# Designing a nanobody against a BON domain-containing protein

The target was a BON domain-containing protein from Alphaproteobacteria.

Target sequence: MTVDETLQTNVLAELGCGPSVTAGHIGVTTKGGIVTLSGHVRNYMEKHAAERAAGRVKGVRTVVDQIEVRLPDHARRTDDESAATVVERLD

Starting nanobody, numbered sequentially along the chain: QVQLAESGGGLVQAGGSLRLSCAASGRTPLLPAMGWFRQAPGKERDFVAGIGVHGGSIYYADSVKGRFTITRDNYKNTLYLQMDSLKPEDTAVYYCKGGDPWLRGGFIYDVWGQGTLVTVSS

The two are predicted to dock like this:
Amino acid sequence: MTVDETLQTNVLAELGCGPSVTAGHIGVTTKGGIVTLSGHVRNYMEKHAAERAAGRVKGVRTVVDQIEVRLPDHARRTDDESAATVVERLD
Amino acid sequence: QVQLAESGGGLVQAGGSLRLSCAASGRTPLLPAMGWFRQAPGKERDFVAGIGVHGGSIYYADSVKGRFTITRDNYKNTLYLQMDSLKPEDTAVYYCKGGDPWLRGGFIYDVWGQGTLVTVSS
């Protein structure tokens, strides 16, 4: 394996082996110690956890965090307190 | 598509041991990470242990450190969980987790097994 392929594998392992990150939609590319994270997660906590996890991997010089936060559709209709419906709406 | 199959669950007395296995099948390269989770009745699915490929990072939940050992055999593409000094609190359905590392730009998504029941009697 090349250095970049090894680094990519180690970043993917770090994202996937711990308790804190749901890694289902995160892409990892690597070149010359630069790790680019792409794809999407459901909240900012997951985004920041992925960035921190990638940064802990030996050989990572820079993390380029391009992960998009995409809230579930029902969460995007979050109330501004004035328009909220008490119960969750259908899908 | 990767498929995961757990085995090795059963009924055991407190203080006993079990070894769980999780075989990955299908058109699967080495998974970058695999792990075990468990779900007790009425509770959320909790992390137990995780392990990276090629002897990478190993993580344990505090509740199982020193009693459980996670290993993997990359040749057989099989994950193991050796559970020693079992307690009634370890009773749960144990799930294997992994991902396909080559899906869409070299990233994985979570794949779960069907679960294997471990019952620890006092």

All structures and binding effects described here were computed, and none was measured.

## 1. P32I and S57R

The first mutant changed the nanobody's Pro32 in CDR1 and Ser57 in CDR2. Neither had assignable contacts, because the starting design lacked a reliable pose.

Predicted affinity rose, and this mutant became the baseline. Ile32 packed against target helix residues Thr9, Leu12 and Ala13, a plausible seat for a branched hydrophobic side chain. Arg57 lay against the target's Arg56 despite their like charges. The individual contributions could not be separated.

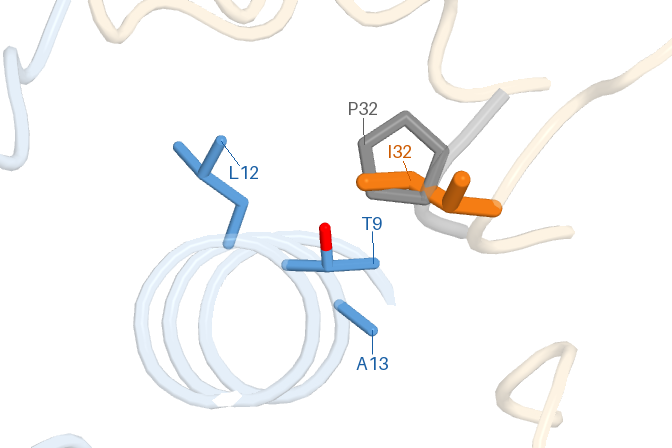
P32I beside target Thr9, Leu12 and Ala13, with the old side chain gray, the new one orange and target residues blue. The close-ups each come from a single predicted structure, whose polar contacts are dashed; the text follows the consensus of the predictions, so the two can differ.

## 2. F107S

In CDR3, Phe107, which rested on the target's strand residues Ile26 and Gly27, was replaced by serine.

The modelled interaction got weaker, and the baseline was kept. No dependable pose emerged. Serine was probably too short to cover the strand, where glycine leaves the backbone exposed.

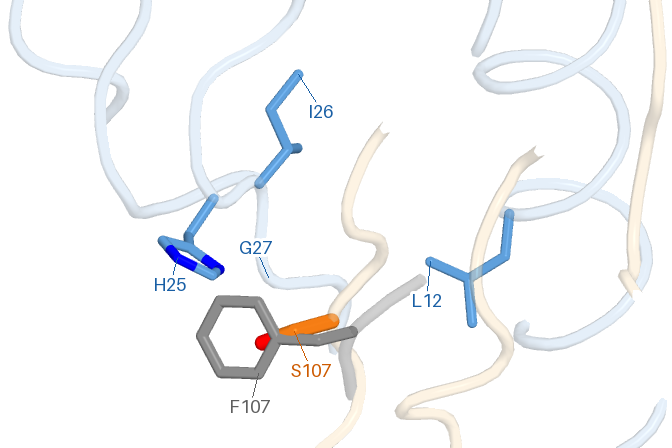
F107S near target His25, Ile26 and Gly27.

## 3. G52N

Gly52 of CDR2, which only grazed the target's Cys17, became asparagine.

Predicted affinity rose, so G52N was carried forward. Asn52 packed on target Ala13 and Cys17 and hydrogen-bonded to Glu14. Filling space with a hydrogen-bond donor apparently outweighed the loss of packing between nanobody Tyr59 and target Gly18.

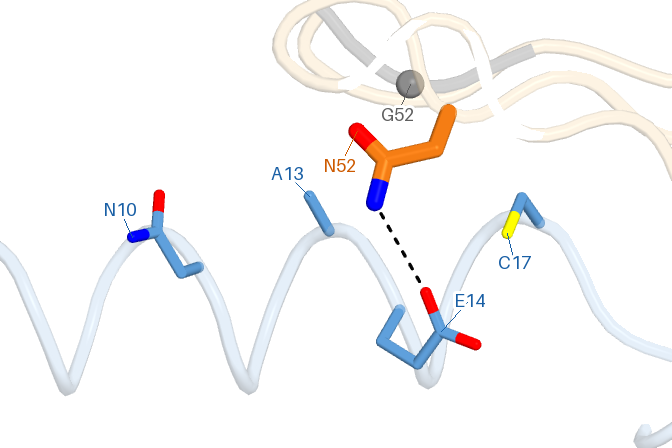
G52N with target Asn10, Ala13, Glu14 and Cys17.

## 4. L103N and F107V

Two CDR3 residues changed together. Leu103 had packed on target Thr9 and made a backbone hydrogen bond to Gln8, while Phe107 had covered target His25, Ile26 and Gly27.

The pair weakened the modelled interaction and was dropped. Asn103 kept no stable contact, Val107 reached only target Gly24, and nanobody Lys97 lost its hydrogen bond to the backbone of target Gly16. Either shorter reach or lost packing could have mattered, and neither substitution could be singled out.

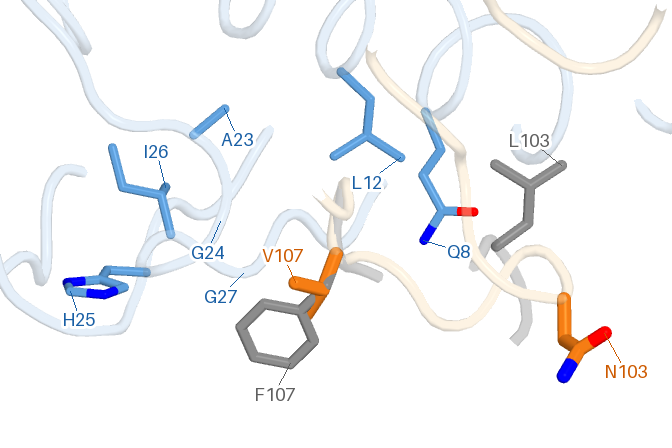
F107V and L103N near target Gln8 and the stretch from Ala23 to Gly27.

## 5. L103R

Nanobody Leu103, still against target Gln8 and Thr9, was next changed to arginine alone.

Predicted affinity was essentially unchanged, and the baseline stood. Arg103 preserved the backbone hydrogen bond to target Gln8 and traded packing on Thr9 for a hydrogen bond, apparently an even exchange.

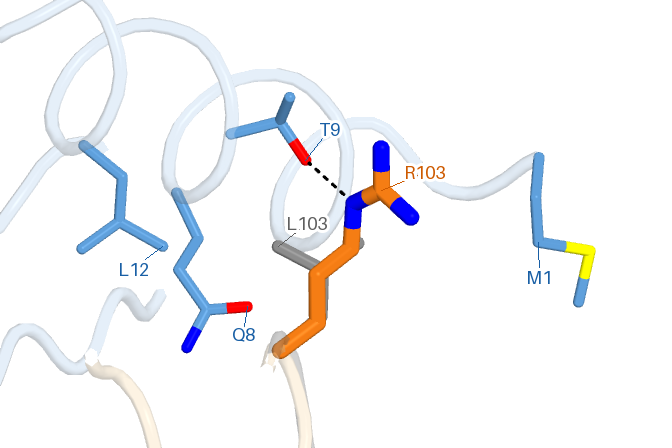
L103R with target Met1, Gln8, Thr9 and Leu12.

## 6. I108T

Threonine replaced CDR3's Ile108, which packed against target Leu12 and Ala23.

Predicted affinity fell sharply, ruling this mutant out. It could not be placed reliably on the target. Threonine is branched like isoleucine but smaller and polar, which suggested that this spot needed nonpolar bulk.

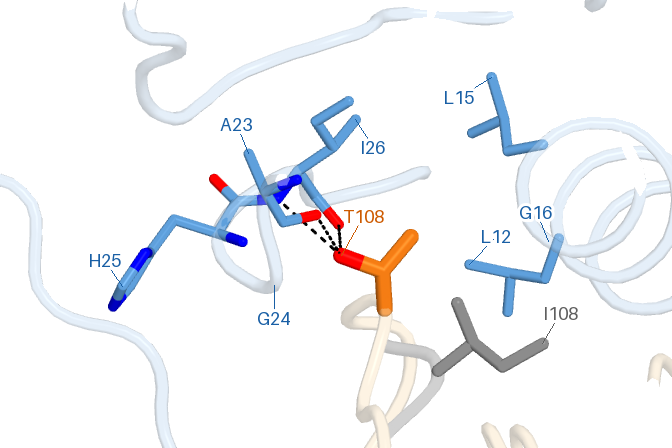
I108T among target Leu12, Leu15, Ala23 and Ile26.

## 7. I32N, G50F, N52S and Y59N

Four nanobody residues changed at once. Ile32 had rested on target Thr9, Leu12 and Ala13, and Gly50 had brushed Cys17. Asn52 had contacted target Ala13, Glu14 and Cys17, while Tyr59 had packed on Glu14, Cys17 and Arg56 and hydrogen-bonded to both charged residues.

The modelled interaction became much weaker, and the baseline remained. No convincing pose was found. Lost packing, lost hydrogen bonds and crowding by Phe50 were all possible causes.

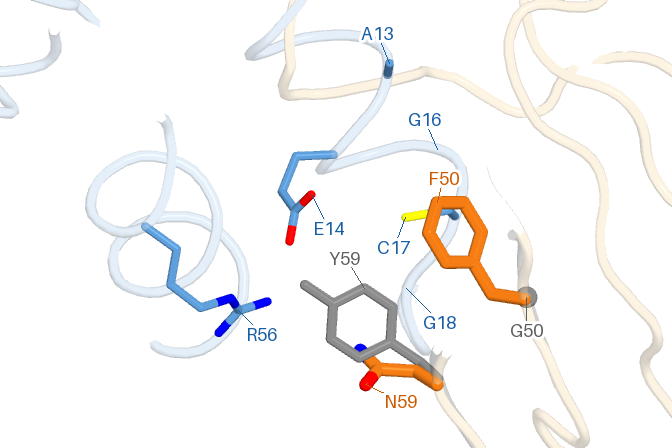
Y59N and G50F laid onto the earlier design's pose, near target Glu14, Cys17 and Arg56.

## 8. I51G

Ile51 in CDR2, only marginally in contact with target Cys17, became glycine.

Predicted affinity fell steeply, and the substitution was discarded. The pose became uncertain, which so faint a contact did not explain. This isoleucine usually faces a nanobody's core, so it may have supported CDR2.

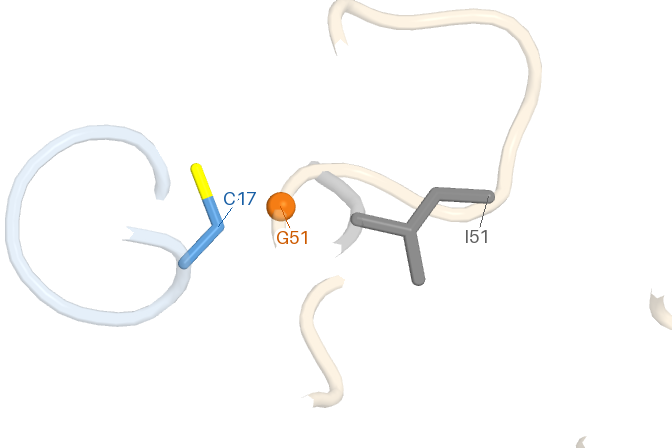
I51G laid onto the earlier design's pose, beside target Cys17.

## 9. G55S

Serine replaced Gly55, a CDR2 residue with no persistent target contact.

The modelled interaction got stronger, making this the new baseline. Ser55 formed no lasting contact either, so the contacts offered no explanation. A less flexible loop was one possibility.

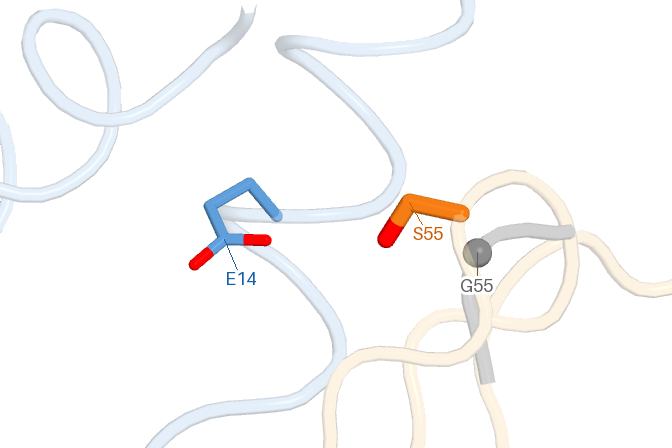
G55S near target Glu14.

## 10. I32D, A33S, G50Y and F107W

This mutant altered all three CDRs. Ile32 had contacted target Thr9, Leu12 and Ala13, and Ala33 had sat against Ala13, Gly16 and Cys17. Gly50 had grazed target Cys17, and Phe107 had lain over His25 to Gly27.

A large fall in predicted affinity left the baseline in place. The pose was unreliable. A charge on the largely nonpolar helix patch or crowding by the larger rings may have contributed, but no substitution was isolated.

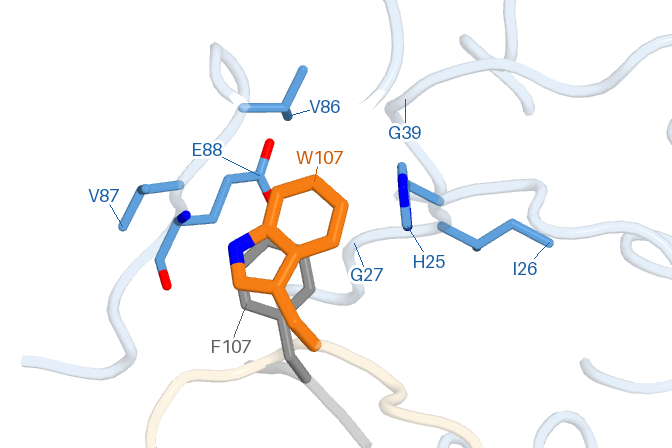
F107W near target His25, Ile26 and Gly27.

## 11. H54I

His54 of CDR2, which packed on and hydrogen-bonded to target Asn10, became isoleucine.

Predicted affinity rose, and H54I joined the baseline. Ile54 gave up the hydrogen bond but spread across target Thr9, Asn10 and Ala13. Broader nonpolar packing on this helix face was probably worth more than a polar contact that water could also supply.

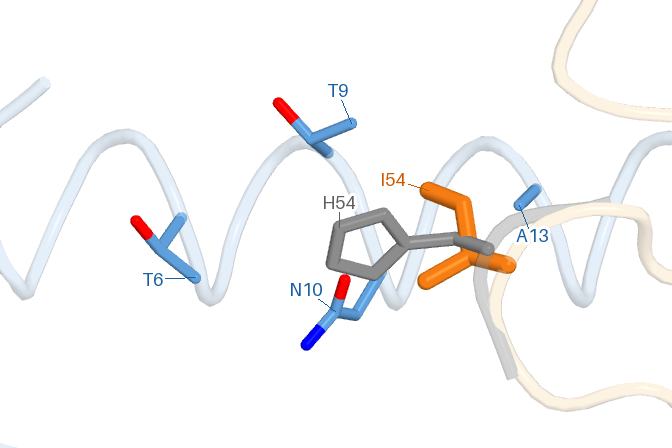
H54I with target Thr6, Thr9, Asn10 and Ala13.

## 12. I32T

Nanobody Ile32, packed on target Thr9, Leu12 and Ala13, was changed to threonine.

The modelled interaction weakened, so isoleucine stayed. Thr32 touched only target Ala13. Together with the mutants carrying asparagine or aspartate here, this suggested a preference for a sizeable hydrophobic side chain.

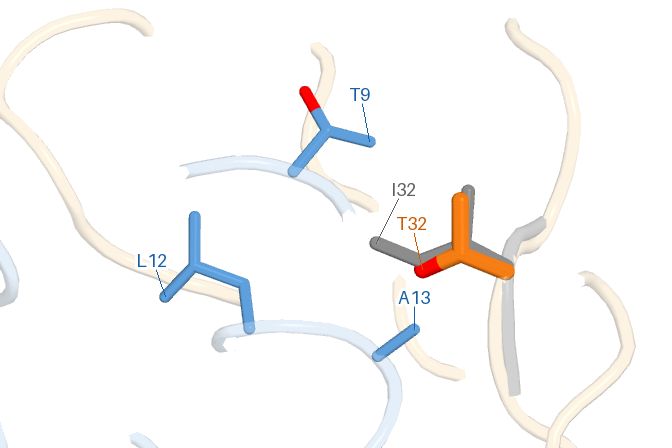
I32T beside target Thr9, Leu12 and Ala13.

## 13. F107R

Arginine took the place of nanobody Phe107, which lay over target His25, Ile26 and Gly27.

Predicted affinity held about level, and the baseline was retained. Arg107 still packed on target Ile26 and Gly27, and framework Glu44 gained a salt bridge to target Arg42. Arginine's long chain seemingly covered the strand as serine and valine had not. Length was no guarantee, however, since the mutant containing tryptophan had fared badly.

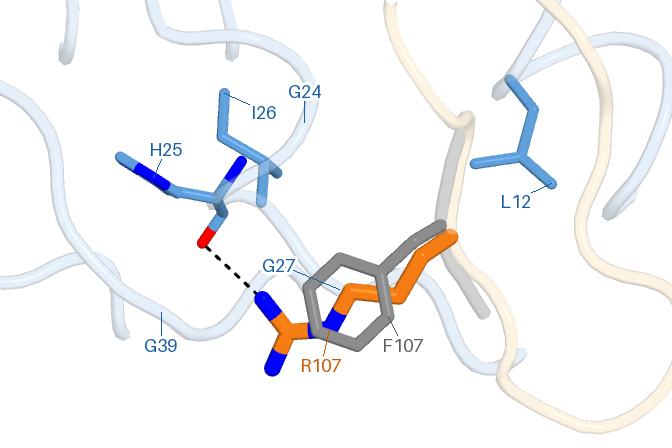
F107R near target Gly24, His25, Ile26 and Gly27.

## 14. V53L, P101L, L103R and F107R

Nanobody Val53 and Pro101 had no stable target contacts. Leu103 had engaged target Gln8 and Thr9, and Phe107 had covered His25 to Gly27.

With all four replaced, predicted affinity rose, and the set was carried forward. Leu53 made no steady contact, and Leu101 just brushed target Thr9 and Leu12. Arg103 packed on target Met1 and Glu5, while Arg107 packed on Ile26 and Gly27 and hydrogen-bonded to the His25 backbone. Nanobody Phe37 gained packing on target Ser20, and nanobody Asp110 packed on Thr22 and hydrogen-bonded to the Ala23 backbone.

Each arginine had been neutral alone, so the gain probably involved the leucines or the combination. Removing the proline may have let CDR3 settle differently.

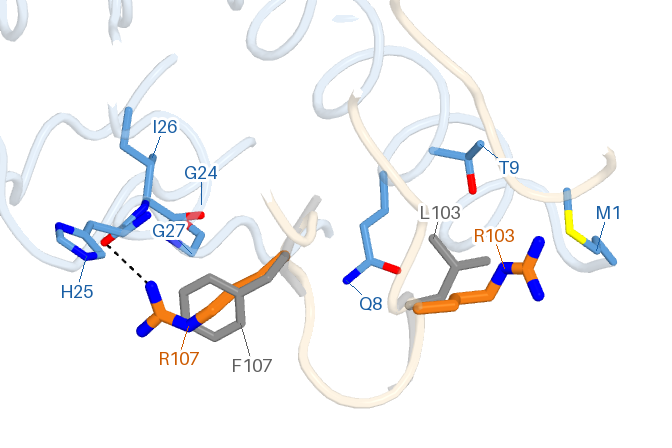
F107R and L103R near target Met1, Gln8, Thr9 and His25 to Gly27.

## 15. A33H

Histidine replaced CDR1's Ala33, which sat against target Ala13, Gly16 and Cys17.

Predicted affinity fell, and the baseline was unchanged. His33 packed on target Gly16 and Cys17 and hydrogen-bonded to the Gly16 backbone, but the pose shifted. Nanobody Lys97 also bonded to that backbone, and Ile54 regained target Asn10. Meanwhile, nanobody Arg103, Arg107 and Asp110 lost packing on target Met1, Ile26 and Thr22, respectively. The ring was probably too bulky for this close approach.

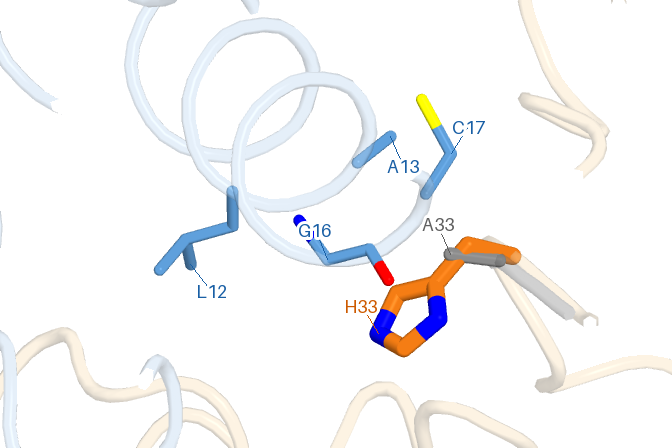
A33H with target Leu12, Ala13, Gly16 and Cys17.

## 16. A33S

The same nanobody alanine, against target Ala13, Gly16 and Cys17, was changed to serine.

The modelled interaction was about as strong as before, and alanine was kept. Ser33 packed on target Gly16 and Cys17 and hydrogen-bonded to the Gly16 backbone, but lost Ala13. Its small size apparently let it fit, with no net benefit.

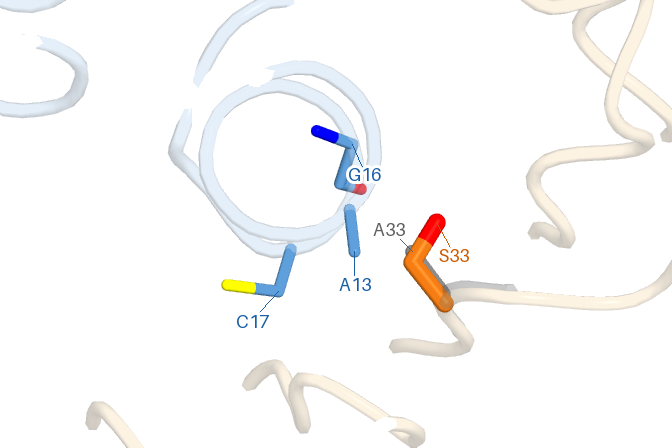
A33S beside target Ala13, Gly16 and Cys17.

## The final design and what the target favored

Mutant 14 was the best overall, with a confidently modelled interface and far higher predicted affinity than the start. It carried P32I, G52N, V53L, H54I, G55S, S57R, P101L, L103R and F107R.

Final nanobody: QVQLAESGGGLVQAGGSLRLSCAASGRTPLLIAMGWFRQAPGKERDFVAGINLISGRIYYADSVKGRFTITRDNYKNTLYLQMDSLKPEDTAVYYCKGGDLWRRGGRIYDVWGQGTLVTVSS

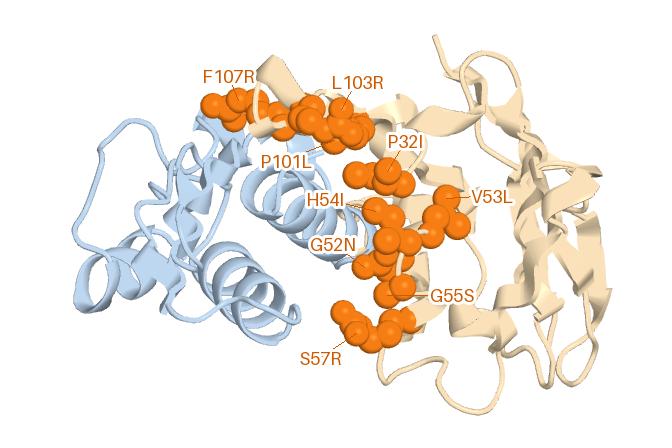
The final complex, with the target pale blue, the nanobody pale orange and side chains that differ from the start as orange spheres.

The predictions favored hydrophobic side chains at nanobody positions 32, 54 and 108, where isoleucines together covered target Thr9, Leu12, Ala13 and Ala23. Position 33 suited a small residue, alanine or serine, against target Gly16 and Cys17. Asparagine at 52 supplied a hydrogen bond to target Glu14, while nanobody Tyr59, never varied alone, bonded to Glu14 and Arg56.

In CDR3, the models favored phenylalanine or arginine at 107 over target Ile26 and Gly27, and accepted leucine or arginine at 103. Nanobody Lys97, Gly106 and Asp110 hydrogen-bonded to the target backbone. Framework Phe37, Phe47 and Trp112 packed on the target loop from Gly18 to Val21, and framework Glu44 paired with target Arg42, although these supporting residues were not varied.

The predictions argued against smaller polar residues at nanobody positions 32 and 108, a short side chain at 107, bulk at 33 and glycine at 51.